A binder for this bacterial peptidyl-prolyl cis-trans isomerase faced a chemically mixed site, where aromatic and aliphatic side chains lay among charged groups and exposed backbone. Covering such a surface means burying its nonpolar parts while compensating the polar ones for the water they lose. Nothing here was measured: every structure and every effect on binding was computed.

The target sequence was: MTIAENTIAENKVVTLHYKLTDNEGAVIDQSDDGSFLYLHGAQNIIPGLENALTGKTNGDELSVSVSPEEGYGEHDDSRVASVPRDRFPADGEIEPGMQFRAQSPEGEMDVVTVTEVSDATVTVDSNHPLAGVQLNFEVKIVDIRDATAEELEHGHAHGPEGHHHH

The starting design, a 79-residue minibinder and the first incumbent, was: QKNKFLDKEKLKPIKLEYKKENGKRKFIVYDYDYEDGKYKVYEYTFYADSYGVYYEKDDYDDLGKDFKEYIERNYNFLR

Here is the predicted structure of the unmutated complex.
Amino acid sequence: MTIAENTIAENKVVTLHYKLTDNEGAVIDQSDDGSFLYLHGAQNIIPGLENALTGKTNGDELSVSVSPEEGYGEHDDSRVASVPRDRFPADGEIEPGMQFRAQSPEGEMDVVTVTEVSDATVTVDSNHPLAGVQLNFEVKIVDIRDATAEELEHGHAHGPEGHHHH
Amino acid sequence: QKNKFLDKEKLKPIKLEYKKENGKRKFIVYDYDYEDGKYKVYEYTFYADSYGVYYEKDDYDDLGKDFKEYIERNYNFLR
Repeated sequence: MTIAENTIAENKVVTLHYKLTDNEGAVIDQSDDGSFLYLHGAQNIIPGLENALTGKTNGDELSVSVSPEEGYGEHDDSRVASVPRDRFPADGEIEPGMQFRAQSPEGEMDVVTVTEVSDATVTVDSNHPLAGVQLNFEVKIVDIRDATAEELEHGHAHGPEGHHHH
Repeated sequence: QKNKFLDKEKLKPIKLEYKKENGKRKFIVYDYDYEDGKYKVYEYTFYADSYGVYYEKDDYDDLGKDFKEYIERNYNFLR
């Protein structure tokens, strides 16, 4: 006899505790107060994590490692560029790790991070901050409920505090 | 290559911080103001899902509009 355990499946709203780290153990993000929920099957979370959570039940704890390919992508060298030094403010020291806003005349915006400085140029990187990073999740499943018709219609979970952006 | 779109103007210093406080995500922008010669600080409290990034308070300037798309691409850690 199969017990109808409340398991994670499409159209469930799941509440998680999680801790996300990189391979050096640095904490990237975490939630442990019951405030994070998502709608399963709606691409609300990273596919690698969503796939690992499918079929789990309340109280389950798991470690999930997500490759860069399944996370935020591999580091893309074409997003690294050398920029003439005179494009930077004349007064400031420029060091690796500093960030700069780059913007088109049309208002399209990106943020670039300095990786190398030379006499003539500054090398900047516009990759996602987690490009090339393996994501290590420690997860506890706190609650699983059916999505409401409104949540399904909108394609995302409505938290305990409610979201009034609709 | 993408920063070439600002060829006529110098690049503008910025600092971005992410933290979680009282169960809410915060994104802090230190935006350099050339007129004042210092960073102006903006704080955005938000949550995120696959649909987008949602600010607790719809309180942002023109820079905030550009930053919403940027945050959605780069700081929706679970999406």

The first trial changed binder Phe77 to Ile and was predicted to weaken binding. From its loop, the phenylalanine had lain against target Ile28, Asp29 and Leu130, with a backbone hydrogen bond to Tyr72. Isoleucine reached target Leu20 but kept only Asp29 of the old partners, suggesting that a compact, branched side chain could not cover the same surface.

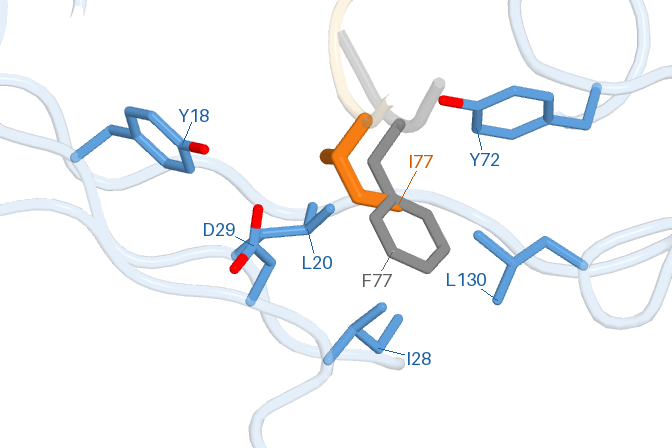
Binder Phe77 to Ile, old side chain gray and new orange, with target residues including Leu20, Ile28, Asp29, Tyr72 and Leu130 in blue. Each close-up shows one of several predicted models, with close polar atoms joined by dashes; some don't hold up in repeat predictions, and the text doesn't count them.

Changing Asp66 to Glu in the binder's helix was predicted to be neutral. The longer acid traded a hydrogen bond with target Gln103 for a salt bridge with Arg101 and stayed against Met109, apparently an even exchange. Aspartate remained.

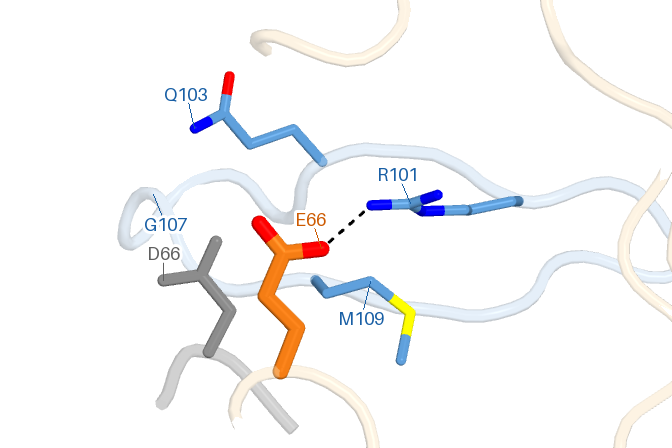
Binder Asp66 to Glu, with target Arg101, Gln103, Gly107 and Met109.

Predicted affinity also held level for binder Arg73 to Tyr, which was not kept. Hydrogen bonds to target Met109 and His128 and a salt bridge to Asp110 gave way to simple contact with His128, so that polar network seemed replaceable.

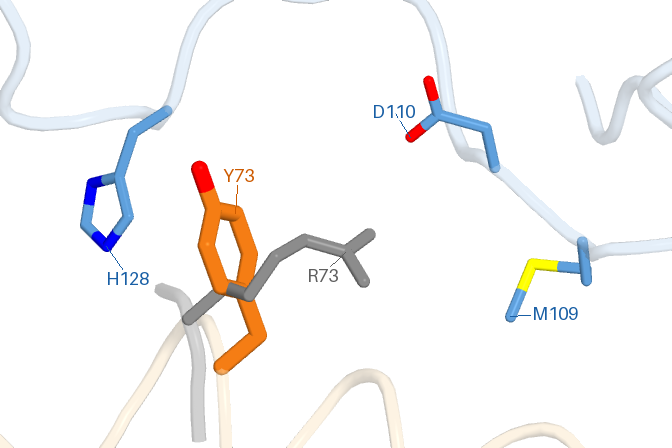
Binder Arg73 to Tyr, with target Met109, Asp110 and His128.

A trial combining binder Asn3 to Thr, Lys12 to Gln and Lys20 to Glu left predicted affinity about the same. The threonine only grazed the target, the glutamine removed a positive charge beside target Arg101, and the glutamate still hydrogen-bonded to target Gln30. Binder Arg73 meanwhile lost its links to target Asp110 and His128. The incumbent stood.

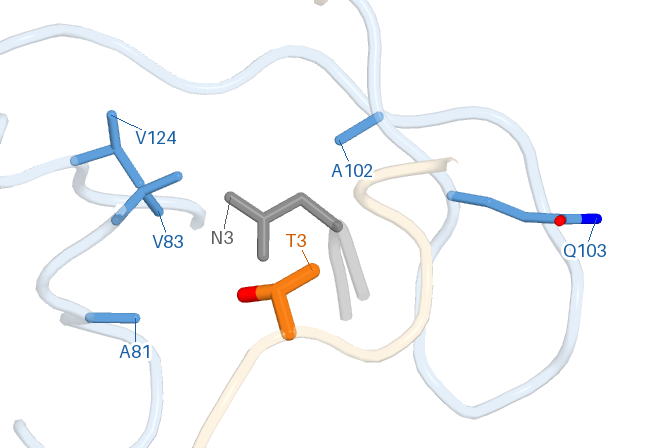
Binder Asn3 to Thr, with target Ala81, Val83, Ala102, Gln103 and Val124.

Binder Lys12 to Tyr was expected to enhance affinity and was carried forward. This strand residue paired backbone to backbone with target Arg101, which had brought two positive side chains together. Tyrosine preserved the pairing and rested against the arginine, probably both relieving repulsion and offering a flat surface suited to that side chain.

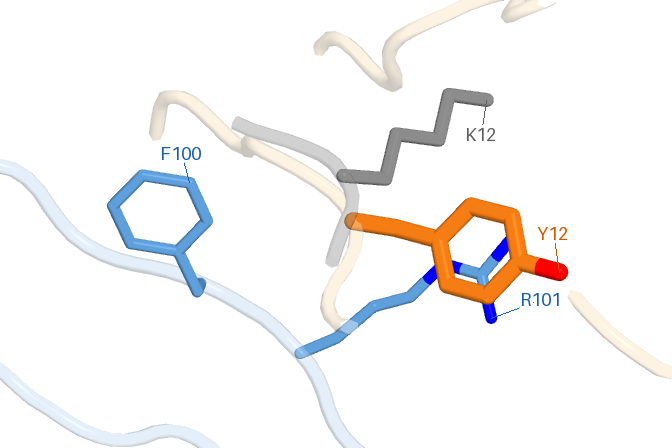
Binder Lys12 to Tyr, with target Phe100 and Arg101.

With binder Asp7 to Glu, Tyr12 to Glu and Leu16 to Tyr together, predicted affinity was lower, and the set was dropped. Both glutamates maintained the backbone hydrogen bonds, and the new tyrosine met target Gln99 and Val111, but binder Asp31 lost its packing against target Arg101, as did binder Tyr32 against target Pro89. Losing the ring at position 12 was a plausible cause, though not an isolated one.

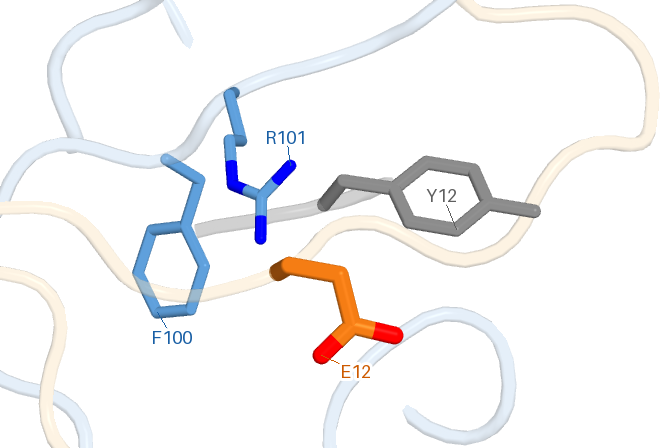
Binder Tyr12 to Glu, with target Phe100 and Arg101.

The replacement of Phe67 to Asp in the binder's helix was predicted to be strongly deleterious and was rejected. The ring had touched target Arg101 and Met109. Aspartate formed a salt bridge with the arginine but abandoned the methionine, and binder Tyr12 and Asp31 no longer nestled against that arginine. An ion pair apparently could not repay the lost packing and the cost of desolvating a carboxylate.

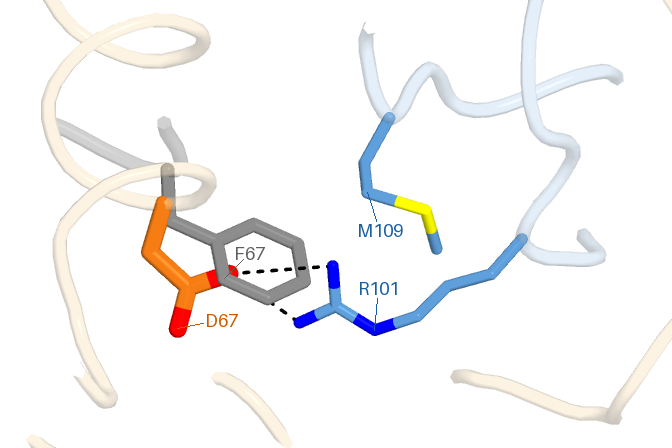
Binder Phe67 to Asp, with target Arg101 and Met109.

Binder Asp66 to Gln was predicted to strengthen binding and gave the new incumbent. The aspartate had by now merely leaned on target Met109. Glutamine kept that contact, added Glu108, and hydrogen-bonded to the target backbone at Gly107 and Met109. Since the similarly sized glutamate had brought no gain, shedding negative charge near target Glu108 may have mattered more than reach.

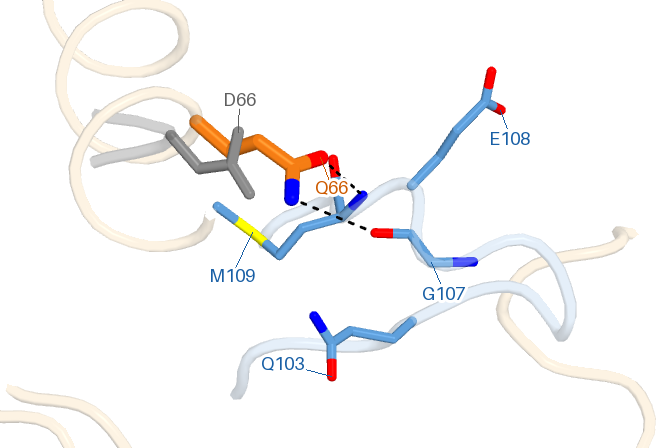
Binder Asp66 to Gln, with target Gln103, Gly107, Glu108 and Met109.

Together, binder Lys4 to Pro, Glu9 to Trp and Leu11 to Gln were predicted to be neutral and were not adopted. Proline gave up a salt bridge to target Glu108, while tryptophan spread over target Ala102 to Ser104, Glu108 and Met109. Glutamine retained leucine's contacts, including target Phe88 and Phe100. Binder Phe5 lost much of the patch the tryptophan took, so gains and losses may have cancelled.

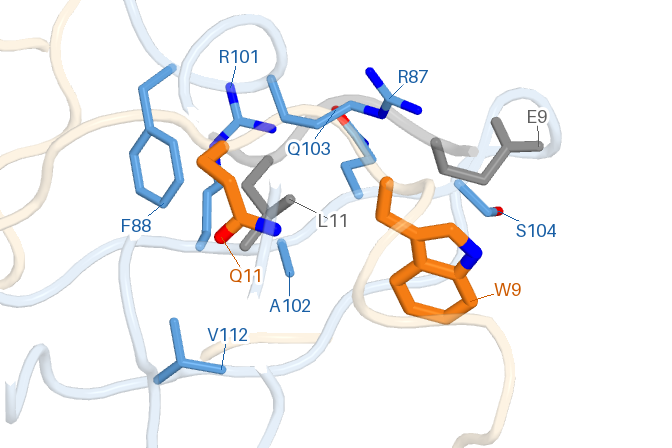
Binder Leu11 to Gln and Glu9 to Trp, with target residues including Arg87, Phe88, Ala102, Gln103 and Ser104.

Binder Lys8 to Leu made no appreciable difference to predicted binding, and lysine stayed. A glancing contact with target Arg87 became a nonpolar one with Val83, but neighbouring contacts shifted too, and binder Lys4 lost its salt bridge to target Glu108.

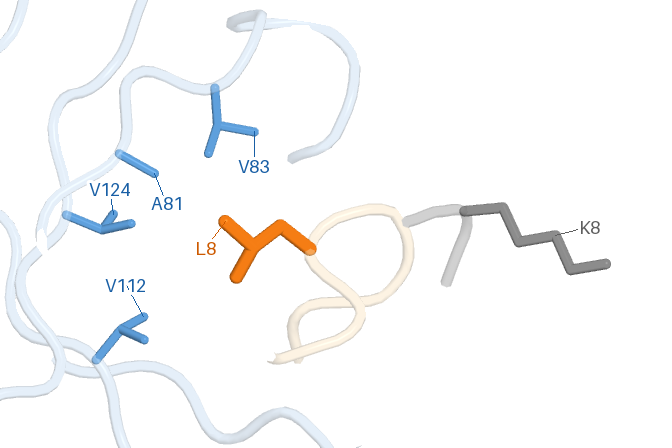
Binder Lys8 to Leu, the old binder laid onto the new pose, with target Ala81, Val83, Val112 and Val124.

For the combination of binder Lys4 to Leu, Asp7 to Glu and Leu78 to Pro, predicted affinity was higher, and all three were carried forward. Position 4 let go of target Ser104 and Glu108, and position 7 kept its backbone hydrogen bond to target Arg87. Proline held leucine's place among target Tyr18, Phe36 and Phe137, preserved the backbone bond to Ile46 and also reached Leu49. Next door, binder Arg79 engaged target Phe36 and Leu37. A rigid ring could suit this aromatic pocket, but the trial did not separate the replacements.

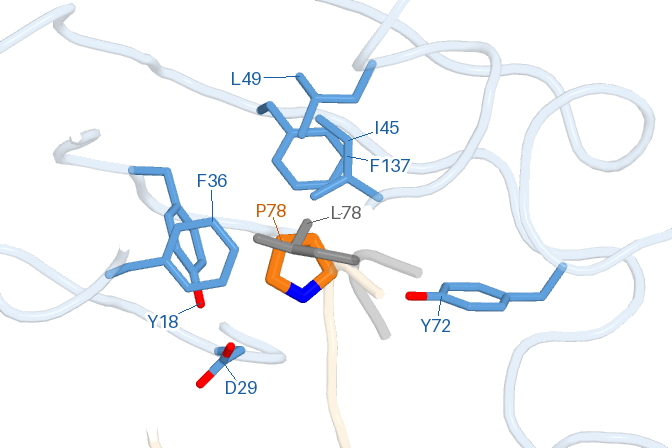
Binder Leu78 to Pro, with target residues including Tyr18, Phe36, Leu49 and Phe137.

Binder Tyr51 to Val was predicted to be neutral and was set aside. The tyrosine had lain along the target's histidine-rich tail, hydrogen-bonding to the Gly159 backbone. Valine touched only target His156 and His163, which suggested that the ring's contacts contributed little.

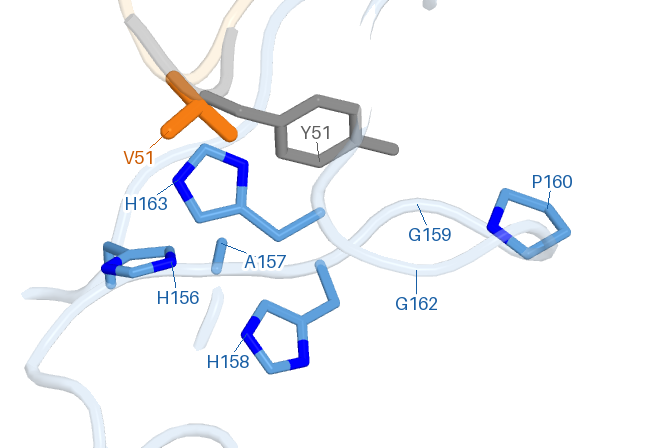
Binder Tyr51 to Val, with target residues including His156, His158, Gly159 and His163.

Changing binder Phe77 to Tyr left predicted affinity much as it was, so phenylalanine remained. Tyrosine still met target Ile28, Tyr72 and Leu130, though not Asp29 or His128. Set beside the isoleucine result, this pointed to a preference for an aromatic ring.

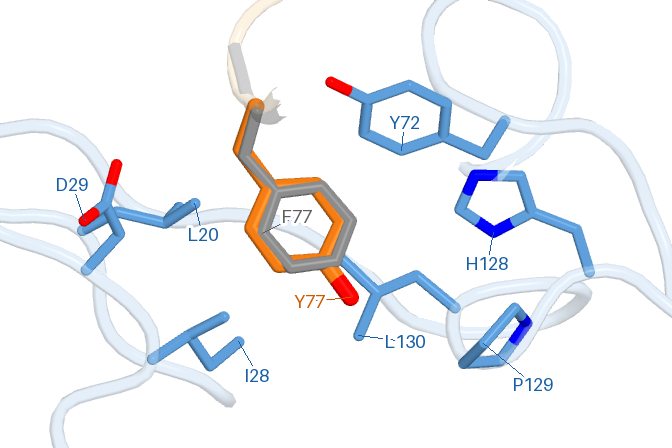
Binder Phe77 to Tyr, with target residues including Ile28, Asp29, Tyr72, His128 and Leu130.

Binder Gln66 to Leu was expected neither to enhance nor to reduce affinity, and the incumbent stood. Leucine stayed against target Met109 but gave up hydrogen bonds to Gln103 and Gly107. Glutamine's earlier advantage therefore probably owed more to being uncharged than to its hydrogen bonds.

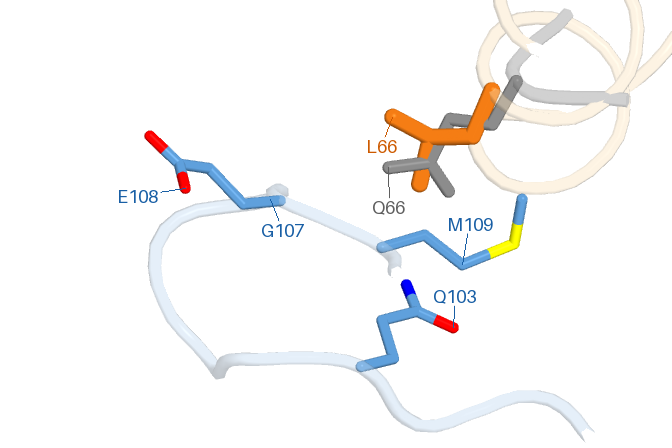
Binder Gln66 to Leu, with target Gln103, Gly107, Glu108 and Met109.

A trial of binder Lys8 to Ala, Pro13 to Arg and Leu63 to Ile was predicted to be neutral, and none was kept. Alanine gained contacts with target Arg87 and Ala102, arginine exchanged target Pro89 for Met98 while retaining Phe100, and isoleucine largely withdrew from target Arg101 and Met109. These shifts may have offset one another.

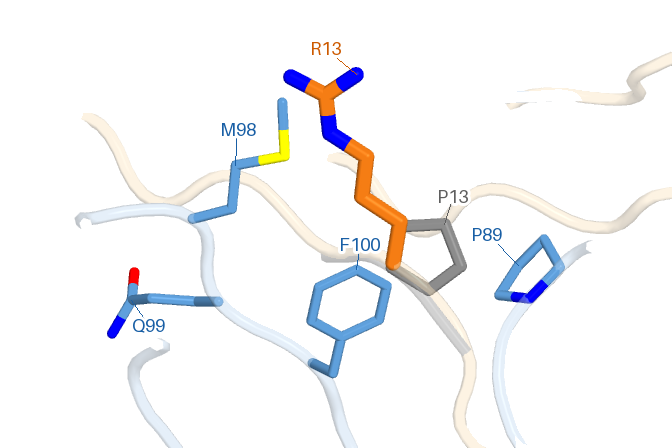
Binder Pro13 to Arg, with target Pro89, Met98, Gln99 and Phe100.

With binder Tyr39 to Gly, predicted binding was essentially unchanged, and tyrosine stayed. This strand residue had only brushed target Pro89, so there was little interface to lose.

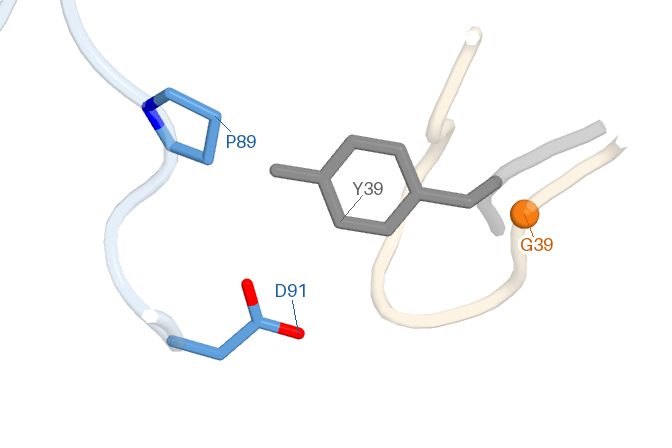
Binder Tyr39 to Gly, with target Pro89 and Asp91.

Binder Phe5 to Tyr, Tyr51 to Arg and Pro78 to Val were jointly expected to reduce affinity and were rejected. The new tyrosine shifted toward target Gln103 and Pro105 and hydrogen-bonded to Asp110, while arginine touched only His156 in the target's tail. Valine kept target Phe36 but lost the rest of the pocket and the backbone bond to Ile46. That looked the likeliest cause, although the other replacements could have contributed.

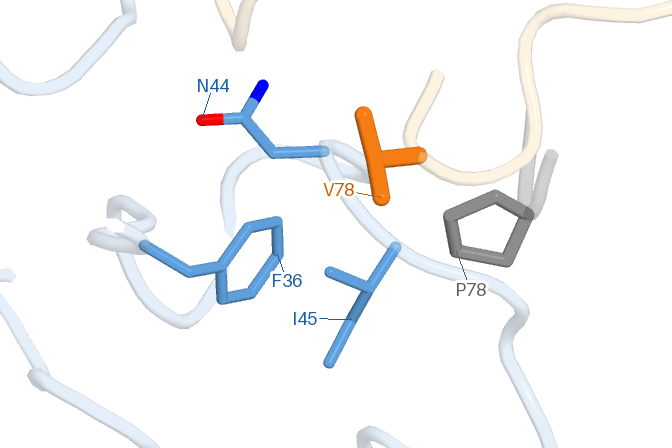
Binder Pro78 to Val, the old binder laid onto the new pose, with target Phe36, Asn44 and Ile45.

Binder Tyr12 to His was predicted to be neutral and was not adopted. Histidine preserved both the backbone pairing and the side-chain contact with target Arg101, consistent with either flat ring serving there.

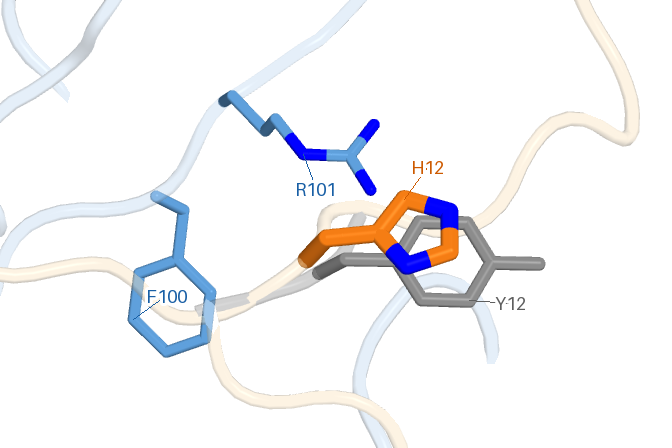
Binder Tyr12 to His, with target Phe100 and Arg101.

The best design carried Lys4 to Leu, Asp7 to Glu, Lys12 to Tyr, Asp66 to Gln and Leu78 to Pro. Its predicted affinity was far higher than the starting design's, and its interface was modelled with confidence.

Its sequence was: QKNLFLEKEKLYPIKLEYKKENGKRKFIVYDYDYEDGKYKVYEYTFYADSYGVYYEKDDYDDLGKQFKEYIERNYNFPR

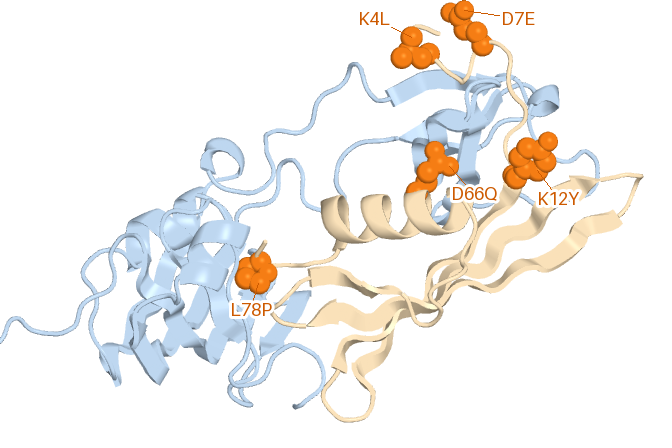
The whole final complex, target pale blue and binder pale orange, with side chains that differ from the start as orange spheres.

The predictions favored a binder that held this target in three places. Binder residues 11 to 14 paired with the backbone of target Arg87, Arg101 and Gln99, and did best with a ring, Tyr or His, at position 12. The helix covered target Met109, preferring uncharged Gln or Leu at binder position 66 and Phe at 67. The binder's terminal loop favored Phe or Tyr at 77 and, at 78, a residue that filled the pocket of target Tyr18, Phe36 and Phe137, with proline the best candidate, though tested only alongside other replacements. The models argued against lysine at binder position 12, acids at 66 and especially 67, isoleucine at 77 and, less certainly, valine at 78, whereas positions 8, 39, 51 and 73 tolerated the changes tried.